# Reading an antibody interface on a sulfur carrier protein

The starting design is an antibody Fv modelled against the molybdopterin synthase sulfur carrier subunit from Myxococcales, sitting across the target's strands and neighbouring loops.

Target sequence: MTSTTDAPTTDPRDTASGGREVQVLYFAALREQVGRAEEQLTLPAGEVRVAELVRLLEAKHPQLRLDAVRVALNEEFADASAPVAPGDVVALIPPVSGG

Starting design: VH: DVQLQESGPSLVKPSQTLSLTCSVTGDSITRGPSSWIRKFPGNRLEYMGYVFLFGLTEYNPSLKSRISITRDTSKNQYYLDLNSVTTEDTATYYCANRNFAYWGQGTLVTVSA VL: DIVLTQSPATLSVTPGNSVSLSCRASQSVGDNLHWYQQKSHESPRLLIKYASQRESGIPSRFRGRGRGTRFRLSINSVETEDFGMYFCQQTFDANATFGGGTKLEIK

Numbering runs sequentially along each chain. The heavy domain, VH, covers a hydrophobic patch of target Leu25, Phe27 and Val89, with salt bridges to target Arg31 and Glu75. The light domain, VL, follows the more polar stretch from target Gly35 to Gln40.

All structures and binding effects here are computed, and none was measured. Each trial modifies the best design so far, called the parent.

## 1. VH F52D, VL D31N and VL F92Y

VH Phe52 covers the hydrophobic patch, VL Asp31 pairs with target Arg36, and VL Phe92 lies along target Gly35 to Ala37. What happens when all three change?

Prediction: Predicted affinity falls sharply, with no reliable pose. Putting a charge on a greasy surface while losing a salt bridge is probably costly.

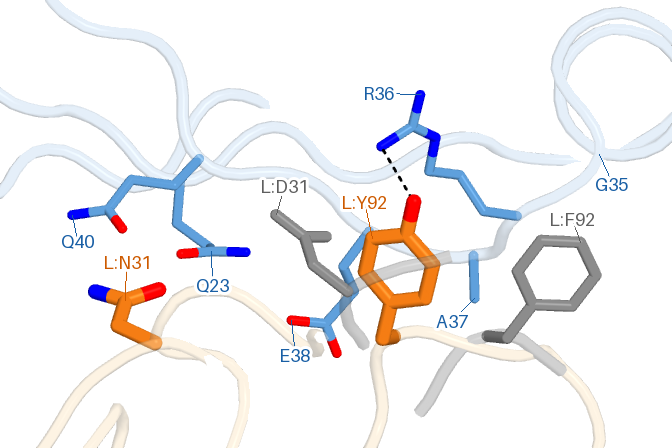
VL F92Y and D31N near target Gly35, Arg36 and Ala37, with old side chains gray, new ones orange and target residues blue. Throughout, dashed lines are the polar contacts of just the one model drawn; some don't hold up in repeat predictions, and the text doesn't count them.

## 2. VH R98Y and VL G30I

VH Arg98 rests on target Val89, while VL Gly30 has no steady partner. How do tyrosine and isoleucine fare?

Prediction: The binding mode becomes uncertain and predicted affinity falls steeply. The contacts offer no clear explanation.

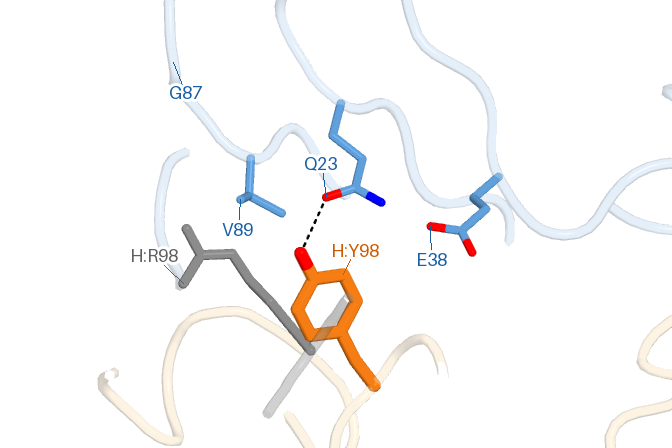
VH R98Y near target Gly87 and Val89.

## 3. VL D31Y and Y50L

VL Asp31 pairs with target Arg36. VL Tyr50 lies against target Glu38 and Gln40, hydrogen-bonding to the former. What follows from replacing both?

Prediction: There is a large fall in predicted affinity, and no dependable pose. Tyrosine lacks the charge and leucine the hydroxyl, so two polar links are presumably lost.

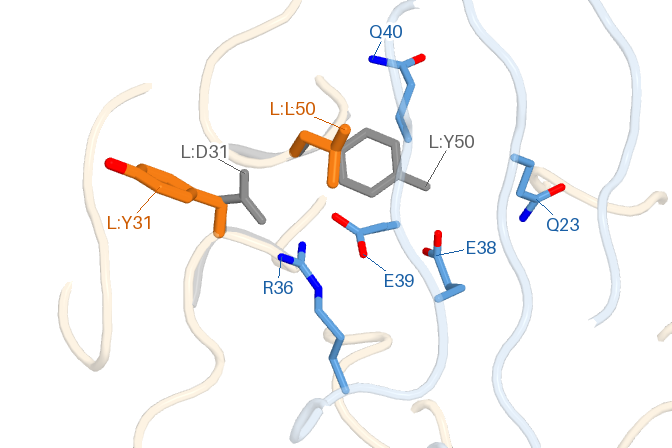
VL Y50L and D31Y laid onto the parent's pose, near target Arg36, Glu38 and Gln40.

## 4. VH L56M and R98S

VH Leu56 grazes target Phe27, and VH Arg98 meets target Val89. What do methionine and serine do here?

Prediction: Predicted affinity falls far below the parent's, leaving the placement unclear. Serine may be too short to cover target Val89, though its effect is not isolated.

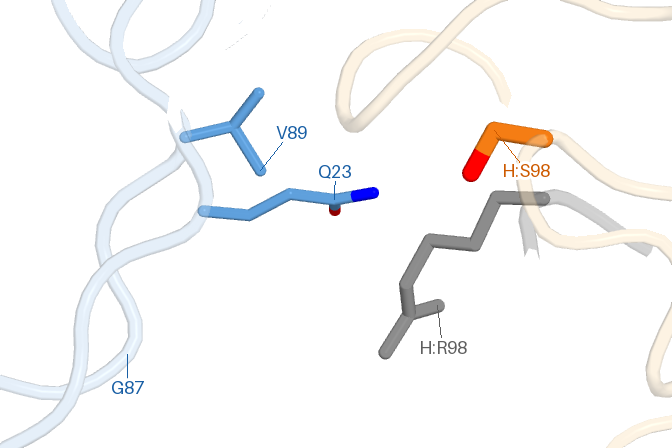
VH R98S beside target Gly87 and Val89.

## 5. VH L56D and VL Y50H

VH Leu56 skims target Phe27, while VL Tyr50 engages target Glu38 and Gln40. How are aspartate and histidine received?

Prediction: Predicted affinity falls heavily, and no pose is convincing. Aspartate may suit its aromatic neighbour poorly, and histidine may not reach as far as tyrosine's hydroxyl.

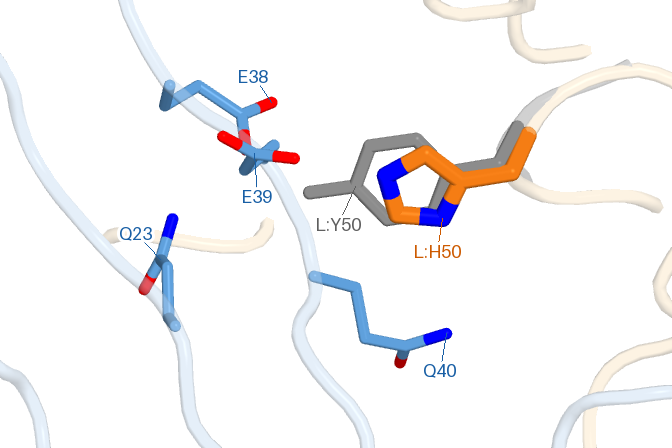
VL Y50H laid onto the parent's pose, near target Glu38 and Gln40.

## 6. VL S52T and F92Y

VL Ser52 makes no lasting contact. VL Phe92 rests on target Gly35 and Arg36 and shares a backbone hydrogen bond with target Ala37. What do an added methyl and hydroxyl bring?

Prediction: Predicted affinity rises, and both changes enter the parent. VL Tyr92 keeps the old contacts and adds a hydrogen bond to the backbone of target Gly35. That bond plausibly helps, as VL Thr52 still lacks a steady partner, but neither change is tested alone.

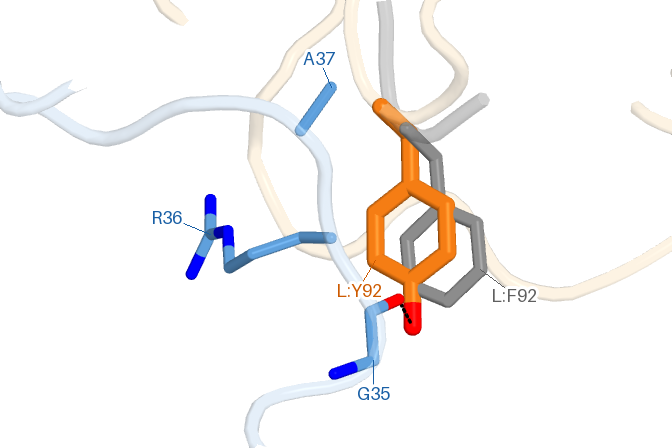
VL F92Y alongside target Gly35, Arg36 and Ala37.

## 7. VH T30S and L53H

VH Thr30 and Leu53 both touch target Glu75, and the leucine now also reaches target Ile93. What if both become more polar?

Prediction: Predicted affinity falls sharply, without a settled pose. Lost nonpolar packing around target Glu75 is a possible cause.

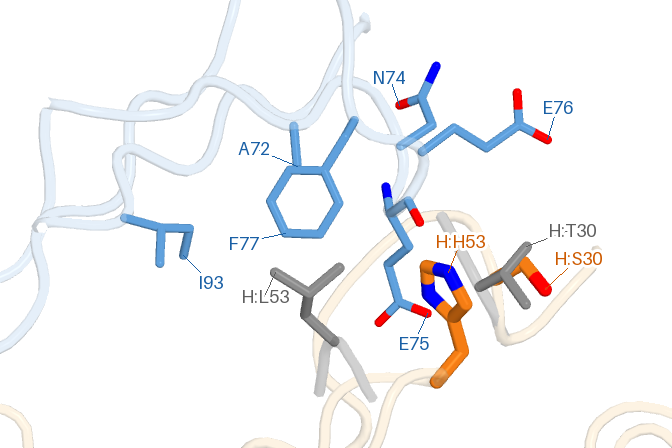
VH L53H and T30S laid onto the parent's pose, near target Glu75 and Ile93.

## 8. VH Y50F and F52Y

VH Tyr50 brushes target Phe27 and Arg31, while VH Phe52 sits on target Leu25 and Val89. Does moving a hydroxyl between them matter?

Prediction: Predicted affinity holds about level, so the parent stays. VH Phe50 meets target Phe27, and VH Tyr52 contacts target Leu25, Phe27, Glu75 and Ala91. These gains may be offset as VH position 52 leaves target Val89 and VH Leu53 leaves target Ile93.

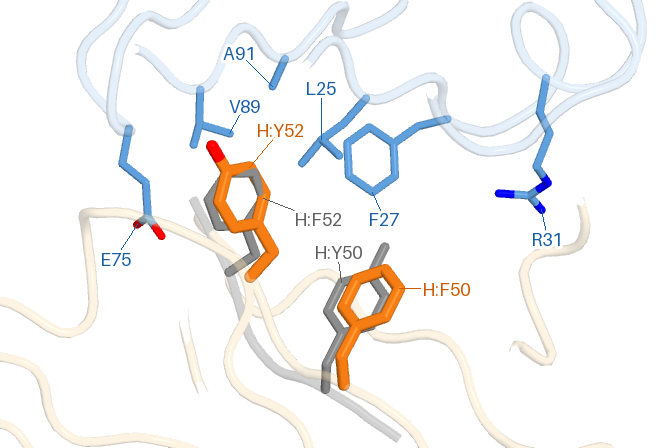
VH F52Y and Y50F among target Leu25, Phe27, Glu75 and Ala91.

## 9. VL D31N and Y92F

VL Asp31 pairs with target Arg36, and VL Tyr92 hydrogen-bonds to target Gly35. How do close look-alikes perform?

Prediction: Predicted affinity falls a long way, and the pose is uncertain. The starting design accommodates VL Phe92, which casts suspicion on the lost salt bridge.

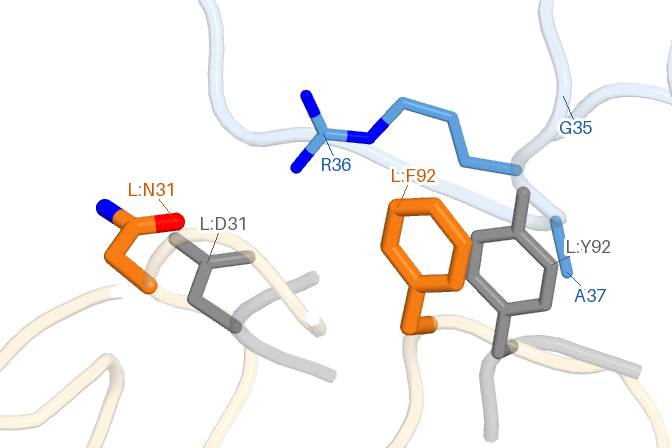
VL Y92F and D31N beside target Gly35 and Arg36.

## 10. VH E58S and VL Y92F

VH Glu58 forms a salt bridge with target Arg31, while VL Tyr92 bonds to target Gly35. What comes of trimming both?

Prediction: Predicted affinity falls, though less drastically than in trial 9. No clear pose emerges, and either missing polar link could contribute.

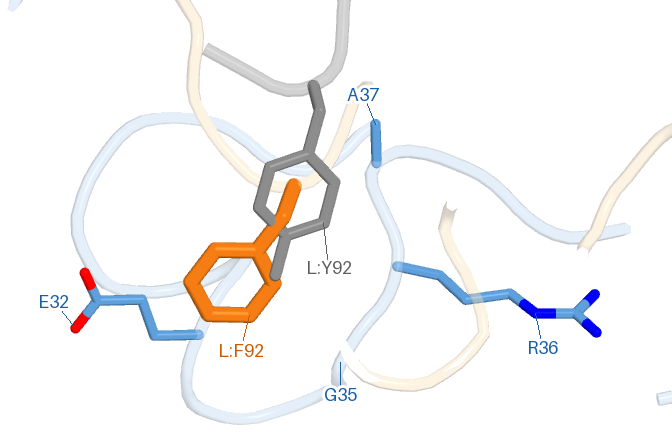
VL Y92F near target Glu32, Gly35 and Arg36.

## 11. VH R98D, VL Y92E and VL D93L

VH Arg98 contacts target Val89, VL Tyr92 lines the target's Gly35 loop, and VL Asp93 grazes target Ala37. What does redistributing charge do?

Prediction: Predicted affinity falls steeply, with no trustworthy placement. The new carboxylates probably cannot replace the packing of a long chain and a ring.

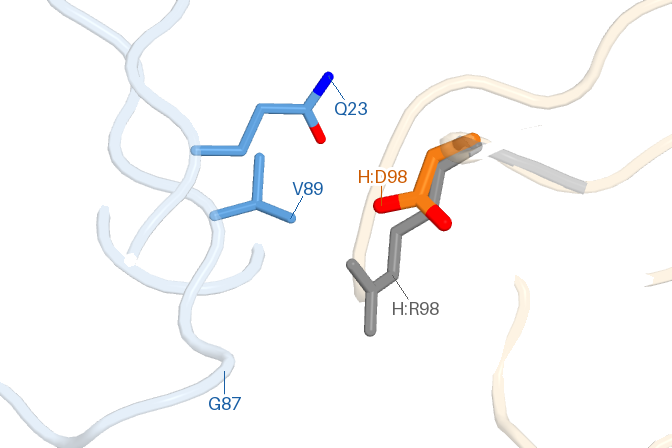
VH R98D laid onto the parent's pose, near target Gly87 and Val89.

## 12. VL Q53T and Y92F

VL Gln53 hydrogen-bonds to target Gln40, as VL Tyr92 does to the backbone of target Gly35. How do threonine and phenylalanine compare?

Prediction: The fall in predicted affinity is large, and the pose unresolved. Threonine may not reach target Gln40, compounding the loss of tyrosine's hydroxyl.

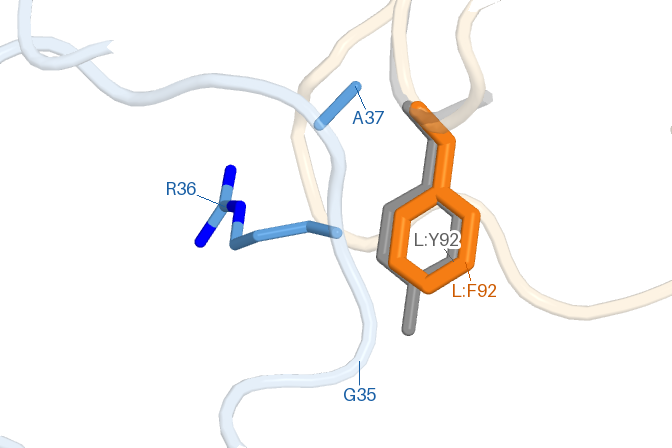
VL Y92F laid onto the parent's pose, beside target Gly35, Arg36 and Ala37.

## 13. VH F54G and VL D31S

VH Phe54 leans on target Phe77, and VL Asp31 pairs with target Arg36. What happens with smaller residues?

Prediction: Predicted affinity falls markedly, and the Fv has no definite placement. Losing aromatic packing and a charge pair likely loosens both domains at once.

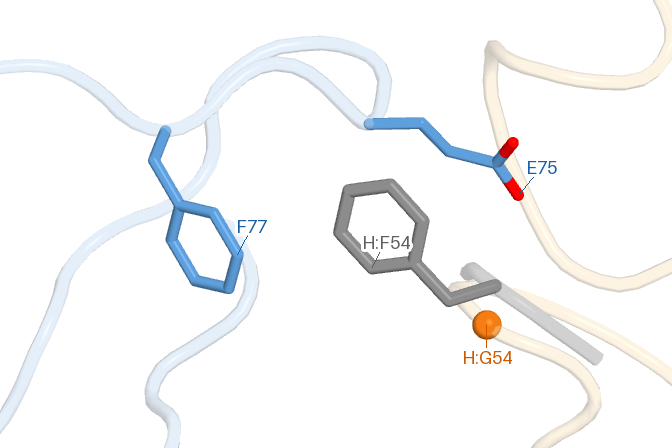
VH F54G laid onto the parent's pose, near target Glu75 and Phe77.

## 14. VH F52Y and VL G30I

VH Phe52 touches target Leu25 and Val89, whereas VL Gly30 has no regular contact. What happens with larger residues?

Prediction: Predicted affinity rises sharply, making this the new parent. VH Tyr52 covers target Leu25, Phe27 and Ala91, and VL Ile30 lies against target Arg36. Extra packing in both domains may explain the gain. Neither change brings a rise with its earlier companion, in trials 8 and 2, so context appears to matter.

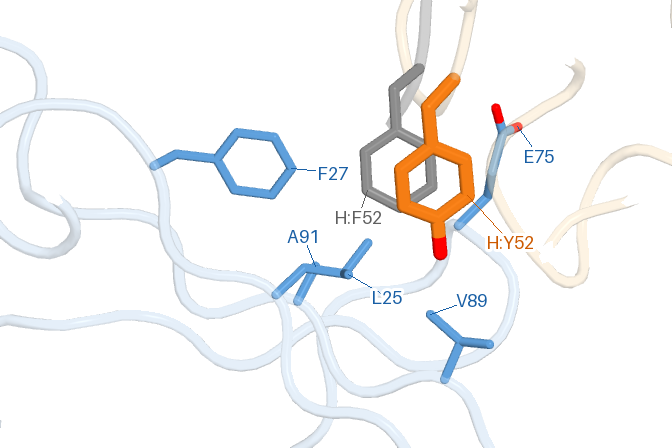
VH F52Y among target Leu25, Phe27, Val89 and Ala91.

## 15. VH T30I and VL Y92N

VH Thr30 touches target Glu75, and VL Tyr92 holds target Gly35 to Ala37. What do isoleucine and asparagine make of these sites?

Prediction: Predicted affinity falls greatly and the pose shifts. VH Ile30 still meets target Glu75, but VL Asn92 only skims target Arg31 and Gly35. Other residues gain contacts with target Phe27 and Gly35 while losing packing against target Leu25, Arg36 and Val89. The missing ring may have helped position the whole Fv.

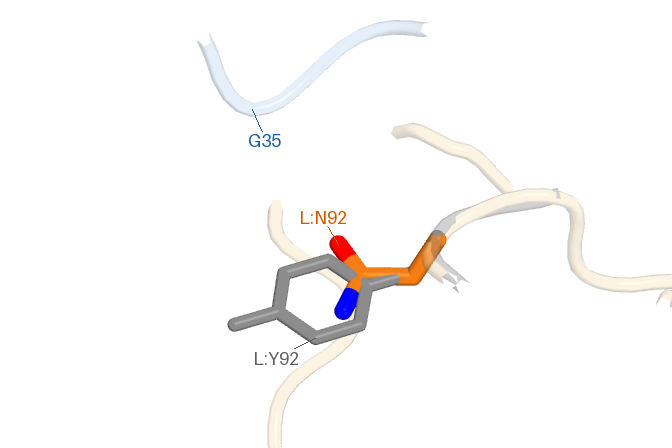
VL Y92N near target Gly35, with the parent laid onto the variant's pose.

## 16. VH L56P, VH R98Y and VL T91S

VH Leu56 now rests on target Phe27, VH Arg98 meets target Val89, and VL Thr91 hydrogen-bonds to target Glu38. How does this triple change fare?

Prediction: Predicted affinity rises, and all three changes carry forward. VH Tyr98 and VL Ser91 keep their predecessors' contacts, while VH Pro56 has no steady partner and VH Leu53 loses target Ile93.

The benefit may be indirect: VH Arg31 gains a hydrogen bond to the backbone of target Gly87 and touches target Val89, and VH Phe54 reaches target Ala72. VH Tyr98 and VL Ile30 now coexist despite trial 2, a contrast the contacts do not explain.

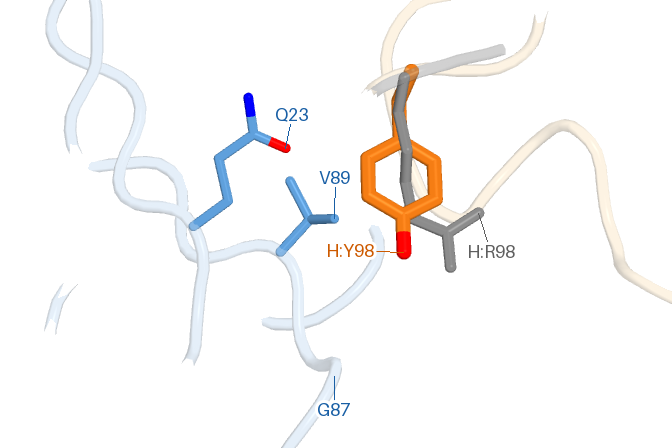
VH R98Y beside target Gln23, Gly87 and Val89.

## 17. VL Y50R and D93L

VL Tyr50 spans target Glu38 to Gln40, hydrogen-bonding to the first, and VL Asp93 brushes target Ala37. What do arginine and leucine offer?

Prediction: Predicted affinity falls sharply, with no secure pose. Arginine complements the target's glutamates in charge, but may not reproduce the ring's flat fit. The leucine could also contribute.

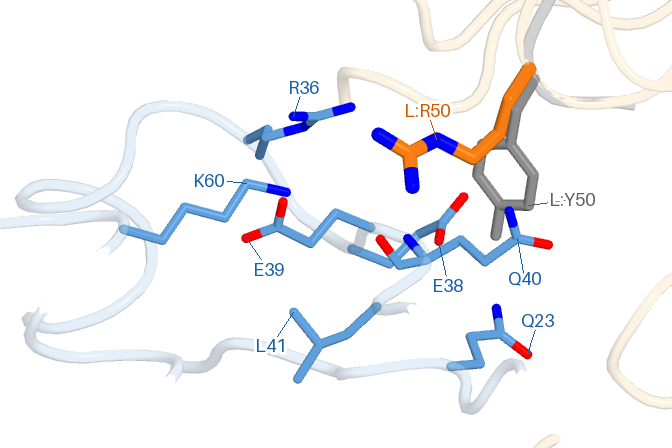
VL Y50R laid onto the parent's pose, near target Glu38, Glu39 and Gln40.

## What this target wants

The best design comes from trial 16, with predicted affinity far above the start. It carries VH F52Y, L56P and R98Y, plus VL G30I, S52T, T91S and F92Y.

Final design: VH: DVQLQESGPSLVKPSQTLSLTCSVTGDSITRGPSSWIRKFPGNRLEYMGYVYLFGPTEYNPSLKSRISITRDTSKNQYYLDLNSVTTEDTATYYCANYNFAYWGQGTLVTVSA VL: DIVLTQSPATLSVTPGNSVSLSCRASQSVIDNLHWYQQKSHESPRLLIKYATQRESGIPSRFRGRGRGTRFRLSINSVETEDFGMYFCQQSYDANATFGGGTKLEIK

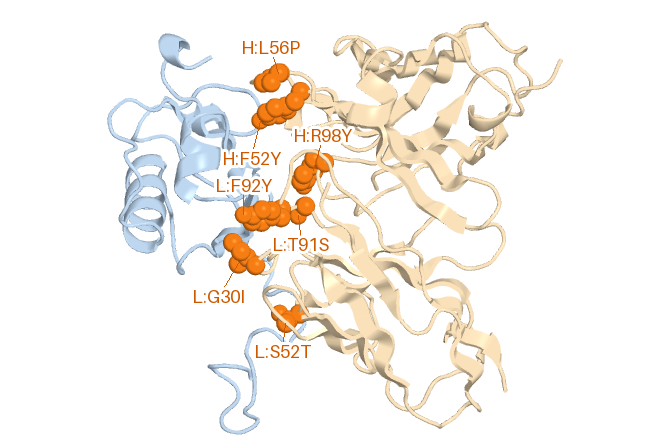
The final complex, with the target pale blue, the binder pale orange and side chains that differ from the start as orange spheres.

In VH, the predictions favor aromatic cover for hydrophobic surfaces: Tyr52 over target Leu25, Phe27 and Ala91, Phe54 against target Phe77, and Tyr98 on target Val89. Around these, VH Thr30, Leu53 and Arg71 engage target Glu75, and VH Glu58 pairs with target Arg31.

In VL, they favor an acidic Asp31 and a nonpolar Ile30 at target Arg36, and tyrosines that both pack and hydrogen-bond, Tyr50 at target Glu38 and Tyr92 at target Gly35. VL Asn32, Ser91 and Gln53 complete the polar network.

The predictions disfavor designs that put acids against the hydrophobic patch, remove these salt bridges or give up these rings. Because every change is tested in company, these preferences are best supported as a combination.